The target was ribosome-binding factor A from Desulfarculaceae.

Target sequence (residues unprefixed): MGARRTRRVGNLILAELAELLLRRVKDPRLEGLTLTAVDVSPDLHQAKVFYSLLDPQRQPQVEAGFAAAAPFLRRELAARLRIKTLPRLEAVFDGSIVRGLAMDELIKKARQADGESAAGQDAAPADEPDDA

Starting antibody Fv (heavy chain H: and light chain L:, each numbered sequentially): VH: EVQLVQSGAEVKKPGSSVKVSCKASGYTFSDYYISWVRQAPGQGLEWMGEISLLYDTTYYAQKFQGRVTITADESTSTAYMELSSLRSEDTAVYYCARLTQTSFFFLYWGQGTLVTVSS VL: NFMLTQPHSVSESPGKTVTISCTRSSGSIDSYFLQWYQQRPGSAPTTVIYRGSNRRSGVPDRFSGSIDSSSNSASLTISGLKTEDEADYYCQSYDSDTFSIVFGGGTKLTVL

Computed backbone of the complex, before any changes:
């Protein structure tokens, strides 16, 4: 798979993981986690999920929580991306990025690329409109 | 502007095959799925299958497995649906539609292609 | 695949409210994969609701979608009914076990 396609797949995984972690995963060990990038191997077998934390001392807890959630996350990603070959997810701490994109912003970018917002110009959070 | 333009209506005999084209424009063709959905006269929507060049995959509804072949030509940004062993109940309007990459719904549809199967 | 069951038809007078149901036969209904389409005669379907309750841009706010987990169903509600709302309505979901798009059987809405 070419570099453009692997970057596109990585960006889709990033957006869907951000939404899953925001909405579906309740593990306290994953609180405060910010996703910064996803690097996908050309064969789609591996995905490095880069994350940042305000408190770097929480890395062991976050990586334990991610490992516990990984089977669920892989099943949900396979469904959401319709991929027959599901990449193995590896959490990788990104200490060089102090500020990353908020999860809401990552979901918004993916939805703009899909054209979902072309018909709906709602600036509300990615999965729920804000009535206020 | 995203557009999906389909080939014209066809009249076919039972036992033959039909191949409907869907030319896409206004977006990067290989970034999305193209699905095929048919609708018999007075009937509901029926998903037939889809193709993605991004993932190099095809999916077929079980009902059509073995009779439908969905292909695409990236160089012409055109998807194709071929249905073989046609019967009178295959008379329908055939739509191509672009699937969103998340949540899987259809914002953009082709104009539809009427395929009439009669003796 | 699971089935999505809709009433065959519903009717109501202008200005009133109608609700169209969509019941999933097996597995839990998932708002993330639950959409509603409107189709007028001779035209392709158009999206009115996506992800259970989000209106597509340009869809009037009198259209609303909801999920009821206890009955494993979704609802499309149209208030202040207008004659232009007369159309066929389809719910749609996704079966991750078979990688299949699933449509409901459709509901003809008549505005009397």

Every statement about binding rests on a prediction, with structures and outcomes alike computed rather than measured.

## Round 1: H:S30

With H:S30->K, the modelled interface deteriorated sharply. The CDR-H1 serine had hydrogen-bonded to R4, whereas the lysine variant could not be placed reliably. Repulsion between lysine and arginine is a plausible cause. The starting sequence remained the working design.

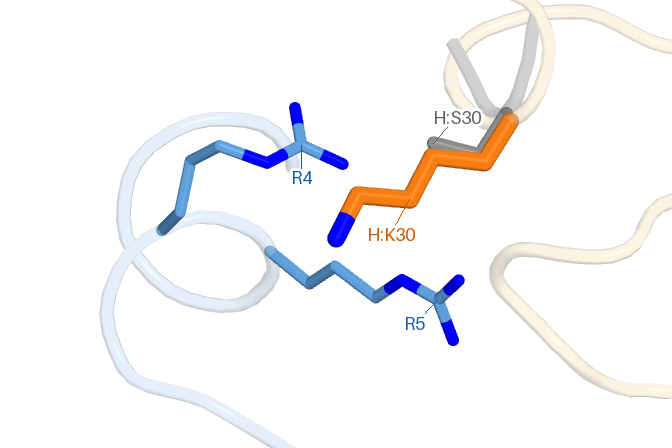
H:S30->K overlaid on the earlier pose near R4 and R5, with the old side chain gray, the new one orange and target residues blue. Only one of the repeated predictions is pictured each time, with dashes for its possible hydrogen bonds; the description keeps to bonds found in a majority of the models.

## Round 2: H:D31, H:E50, L:F99

H:D31->R/H:E50->L/L:F99->H was predicted to destabilize the complex severely. H:D31 had formed salt bridges with R4 and R8, H:E50 had paired with R82, and the L:F99 backbone had hydrogen-bonded to R82. No dependable pose emerged. Losing acids that faced arginines probably hurt, although no substitution can be blamed individually.

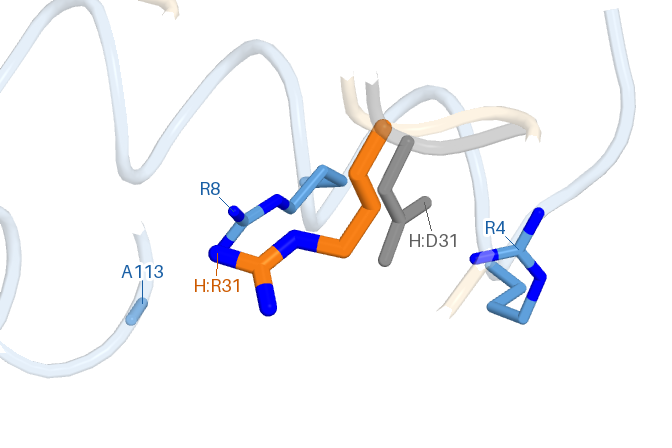
H:D31->R overlaid on the earlier pose, with R4, R8 and A113.

## Round 3: H:Y32

H:Y32->H weakened the modelled interaction. The tyrosine had hydrogen-bonded to the A113 backbone. The shorter histidine may have lacked the reach, but its pose was too uncertain to tell.

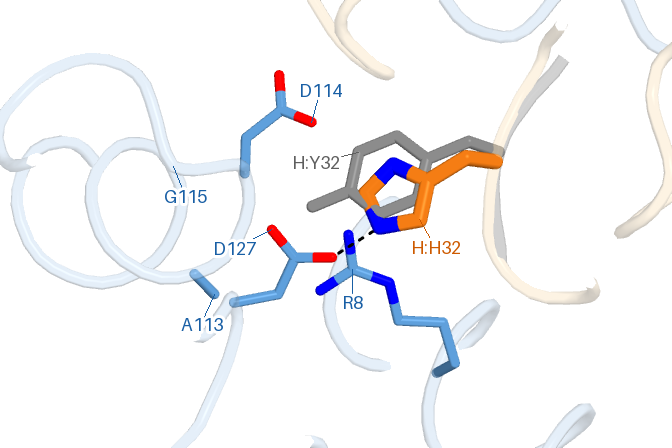
H:Y32->H with R8, A113 and D114.

## Round 4: H:Y33

H:Y33->R improved the modelled interface and entered the working design. Like tyrosine, this CDR-H1 arginine lay against R82 and hydrogen-bonded to the L81 and R82 backbones. The pose shifted, bringing L:F99 onto I83 and breaking the salt bridge between H:E74 and R5. Arginine is a good donor to backbone carbonyls, which may have outweighed the like charge of R82.

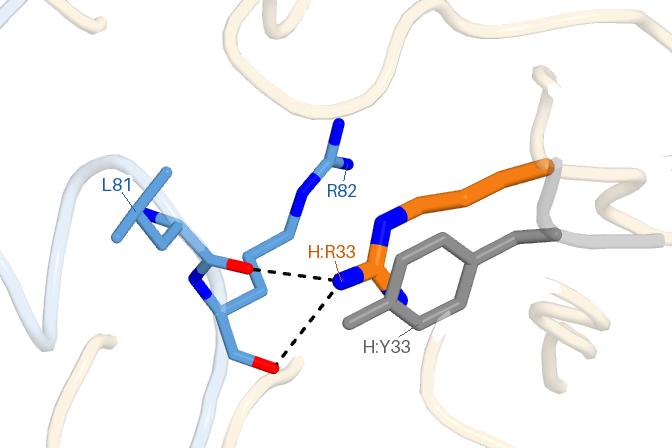
H:Y33->R with L81 and R82.

## Round 5: L:R51

After L:R51->H, the modelled interaction was about as strong as before, and the working design stood. The CDR-L2 arginine had paired with E128, while histidine found no lasting partner. That salt bridge therefore seemed dispensable.

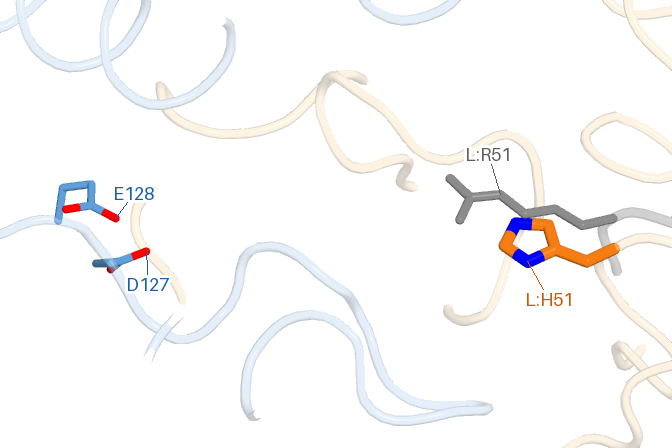
L:R51->H with D127 and E128.

## Round 6: H:Y59

H:Y59->D left predicted stability essentially unchanged and was not kept. The CDR-H2 tyrosine had hydrogen-bonded to the R82 backbone and rested against K84. Aspartate formed a salt bridge with K84 instead, apparently an even trade.

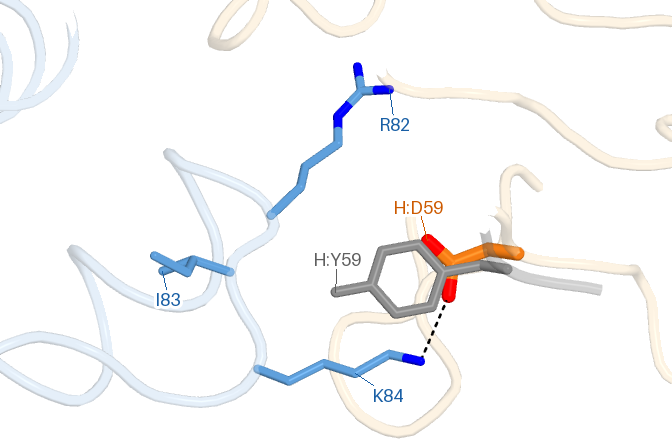
H:Y59->D with R82, I83 and K84.

## Round 7: L:F99

The modelled interface held level with L:F99->L, which was set aside. In CDR-L3, phenylalanine had covered R82, I83 and K84, while leucine reached only K84. The ring's wider coverage seemed to add little.

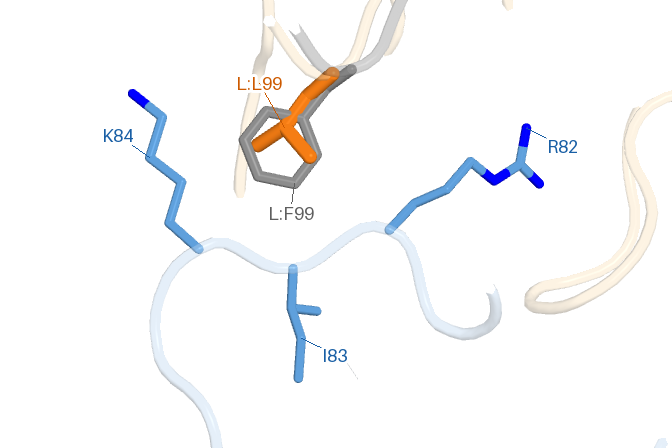
L:F99->L with R82, I83 and K84.

## Round 8: H:L54, H:S103, H:Y108

H:L54->E/H:S103->D/H:Y108->H was predicted neither to stabilize nor to destabilize the complex, and was dropped. H:E54 gave up leucine's contact with V9 but paired with R8, H:D103 paired with R111, and heavy position 108 stayed out of contact. Meanwhile H:E50 lost its salt bridge to R82, so gains and losses may have cancelled.

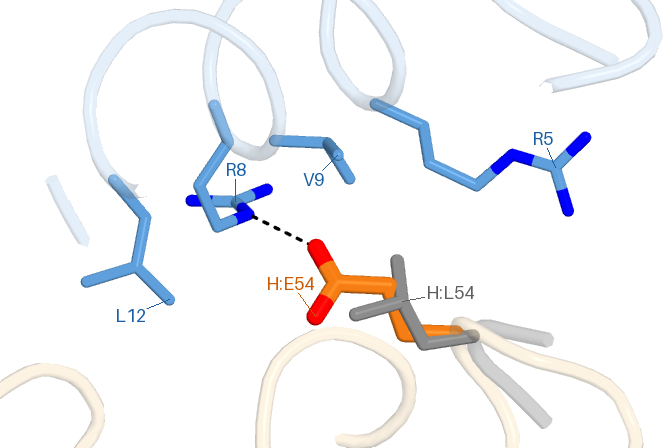
H:L54->E with R5, R8, V9 and L12.

## Round 9: L:Y50, L:R56, L:F99

L:Y50->K/L:R56->E/L:F99->L made no real difference to the modelled interaction, so the working design stayed. The first two positions had lacked steady target contacts, and afterwards only L:K50 grazed D131 and A132. L:L99 merely brushed I83 and K84, again suggesting that close packing there was optional.

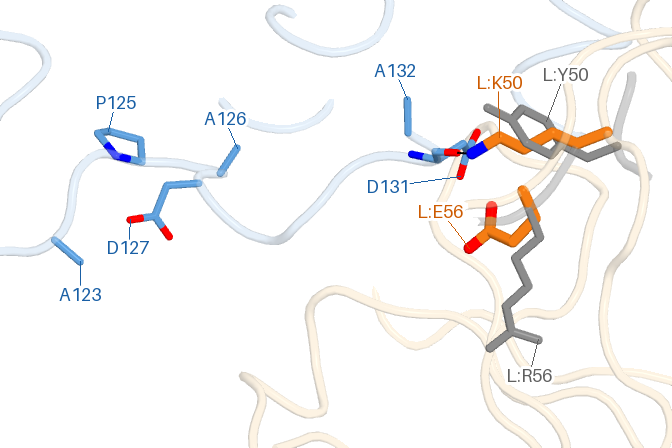
L:Y50->K/L:R56->E with target residues including D127, D131 and A132.

## Round 10: L:Y94

With L:Y94->F, predicted stability stayed about the same, and tyrosine was retained. Either ring at this CDR-L3 position lay against A79 and R82, so the hydroxyl appeared unnecessary.

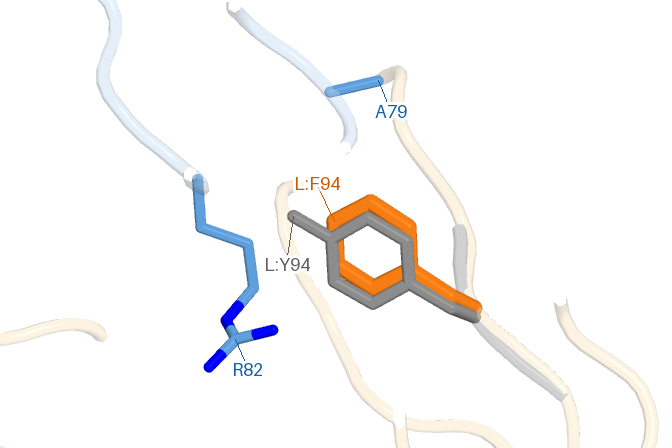
L:Y94->F with A79 and R82, the old binder overlaid on the new pose.

## Round 11: L:Y94 again

L:Y94->R was predicted to destabilize the complex. The ring's contacts with A79 and R82 vanished, and the new positive charge sat near R80. H:R33 also lost its packing against R82. Since phenylalanine had been tolerated, this site seemed to prefer an aromatic ring to a cation.

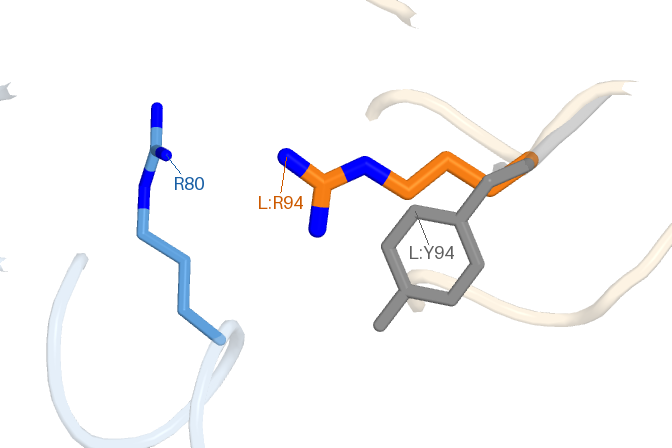
L:Y94->R with R80, the old binder overlaid on the new pose.

## Round 12: H:Y55

H:Y55->F made the modelled interaction much stronger and joined the working design. The CDR-H2 tyrosine had contacted V9 and I83. In a shifted pose, phenylalanine kept both and added L12 and L81. These residues form a hydrophobic patch, where burying a hydroxyl without a partner would be costly. Removing it probably let the ring settle in more fully.

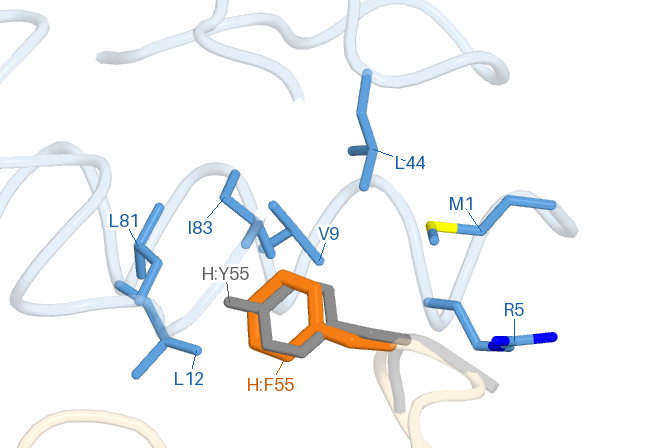
H:Y55->F with target residues including V9, L12, L81 and I83.

## Round 13: H:L54

The modelled interface deteriorated with H:L54->D. Aspartate gained salt bridges to R5 and R8 but lost leucine's contact with V9, and CDR-H3 lost hydrogen bonds to E16 and R82. Charge pairing apparently did not repay those losses. The longer glutamate had been tolerated in round 8, but with other substitutions and before H:F55 was present.

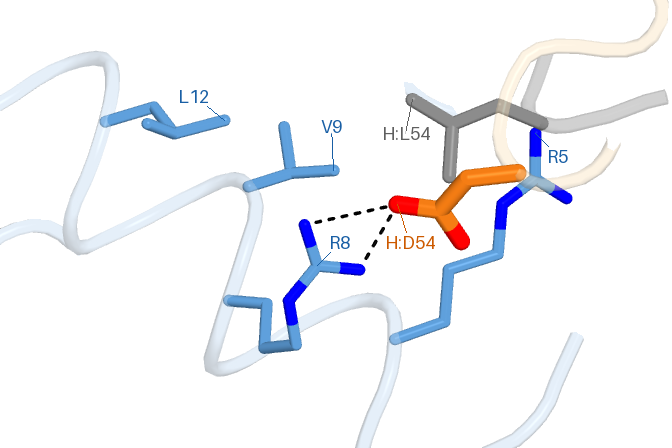
H:L54->D with R5, R8, V9 and L12.

## Round 14: H:L99, H:F105, H:L107

H:L99->A/H:F105->K/H:L107->H left the modelled interaction much as it was and was not adopted. None of these CDR-H3 residues had engaged the target firmly. Alanine lost a faint contact with R82, lysine hydrogen-bonded to the D130 backbone, and histidine skimmed D130 and D131. Together, these peripheral changes seemed to count for little.

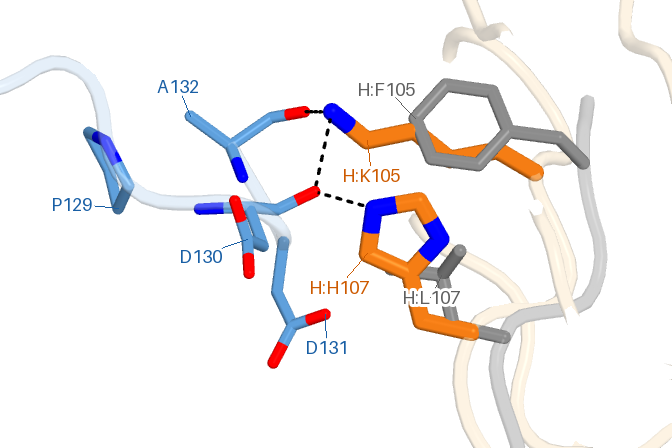
H:F105->K/H:L107->H with P129, D130, D131 and A132.

## Round 15: L:S96

With L:S96->F, the modelled interaction got weaker. Both side chains touched A79 from CDR-L3, so the local contact does not explain the result. The bulkier ring may have driven the accompanying shift in pose, in which CDR-H3 lost hydrogen bonds to E16 and R82.

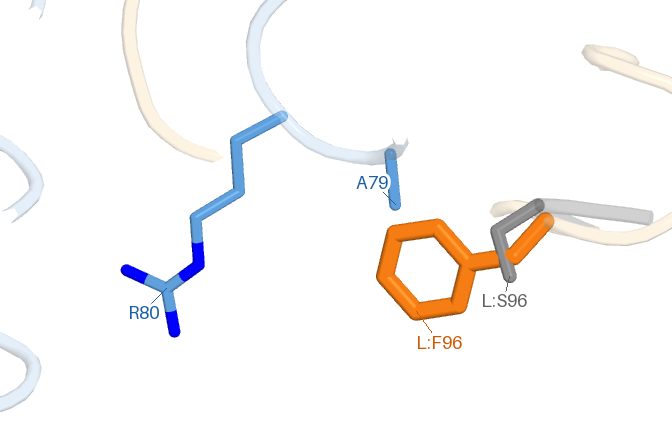
L:S96->F with A79 and R80, the old binder overlaid on the new pose.

## Round 16: H:F104, H:F105, H:L107

H:F104->G/H:F105->K/H:L107->H was predicted to stabilize the complex, and all three substitutions were carried forward. Glycine gave up the ring's packing against R80 and R82, lysine had no lasting contact, and histidine only grazed E128. Elsewhere, H:T28 engaged R4 and the H:D31 backbone hydrogen-bonded to R8.

Round 14 had shared two of these substitutions without benefit, which hints at a role for glycine, perhaps through loop flexibility. That variant also carried H:L99->A, however, so the comparison does not isolate the cause.

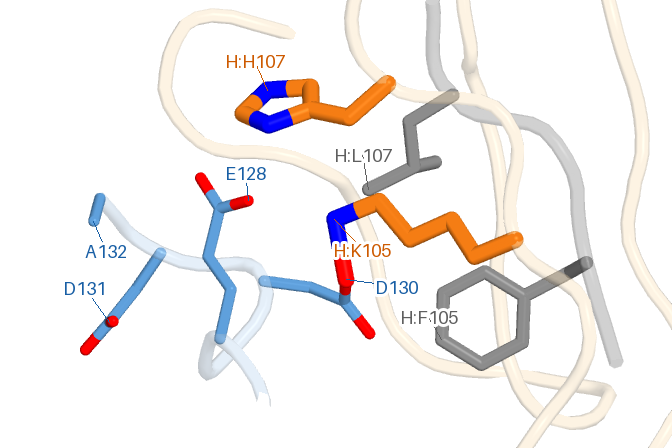
H:F105->K/H:L107->H with E128, D130, D131 and A132.

## Round 17: L:F99

L:F99->Y had no appreciable effect on the modelled interface and was not kept. Tyrosine held on to K84 but lost I83, consistent with the tolerance this position had shown for leucine.

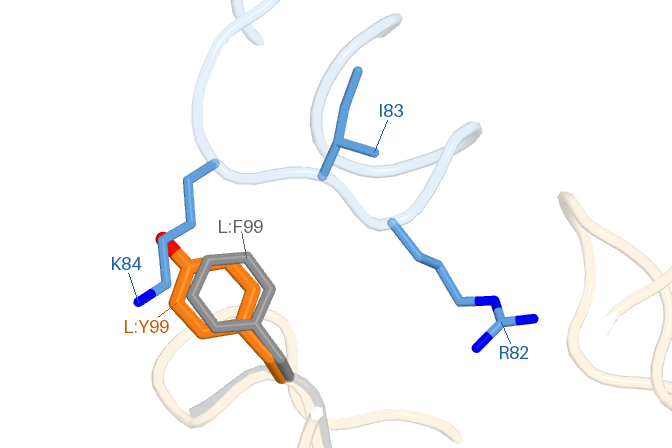
L:F99->Y with R82, I83 and K84.

## What the predictions favor

The best design was that of round 16, carrying H:Y33->R/H:Y55->F/H:F104->G/H:F105->K/H:L107->H. Its interface was confidently modelled and predicted to be far stronger than the starting one.

Its sequence: VH: EVQLVQSGAEVKKPGSSVKVSCKASGYTFSDYRISWVRQAPGQGLEWMGEISLLFDTTYYAQKFQGRVTITADESTSTAYMELSSLRSEDTAVYYCARLTQTSGKFHYWGQGTLVTVSS VL: NFMLTQPHSVSESPGKTVTISCTRSSGSIDSYFLQWYQQRPGSAPTTVIYRGSNRRSGVPDRFSGSIDSSSNSASLTISGLKTEDEADYYCQSYDSDTFSIVFGGGTKLTVL

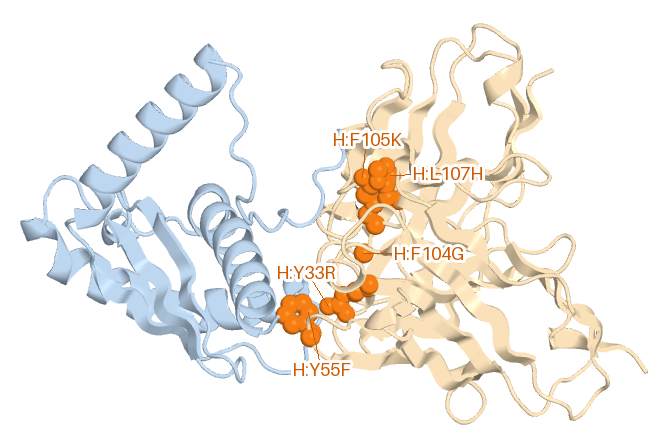
The whole final complex, with the target pale blue, the binder pale orange and side chains that differ from the start as orange spheres.

The predictions favor a nonpolar core with polar partners around it. H:F55 supplied a ring without a hydroxyl for V9, L12, L81 and I83, with H:L54 alongside on V9. An acid at H:31 suited R4 and R8. Around R82, the preferred design combined an acid at H:50, an arginine at H:33 bonding to the L81 backbone, and an aromatic ring at L:94. H:T102 and L:Y32 contacted E16 and R80, though neither was varied. Glycine at H:104 was favored together with H:K105 and H:H107.

The predictions argue against positive charge at H:30, at L:94 and possibly at H:31, and against histidine at H:32, aspartate at H:54 and a bulky ring at L:96. They favor covering the hydrophobic patch over simply adding salt bridges.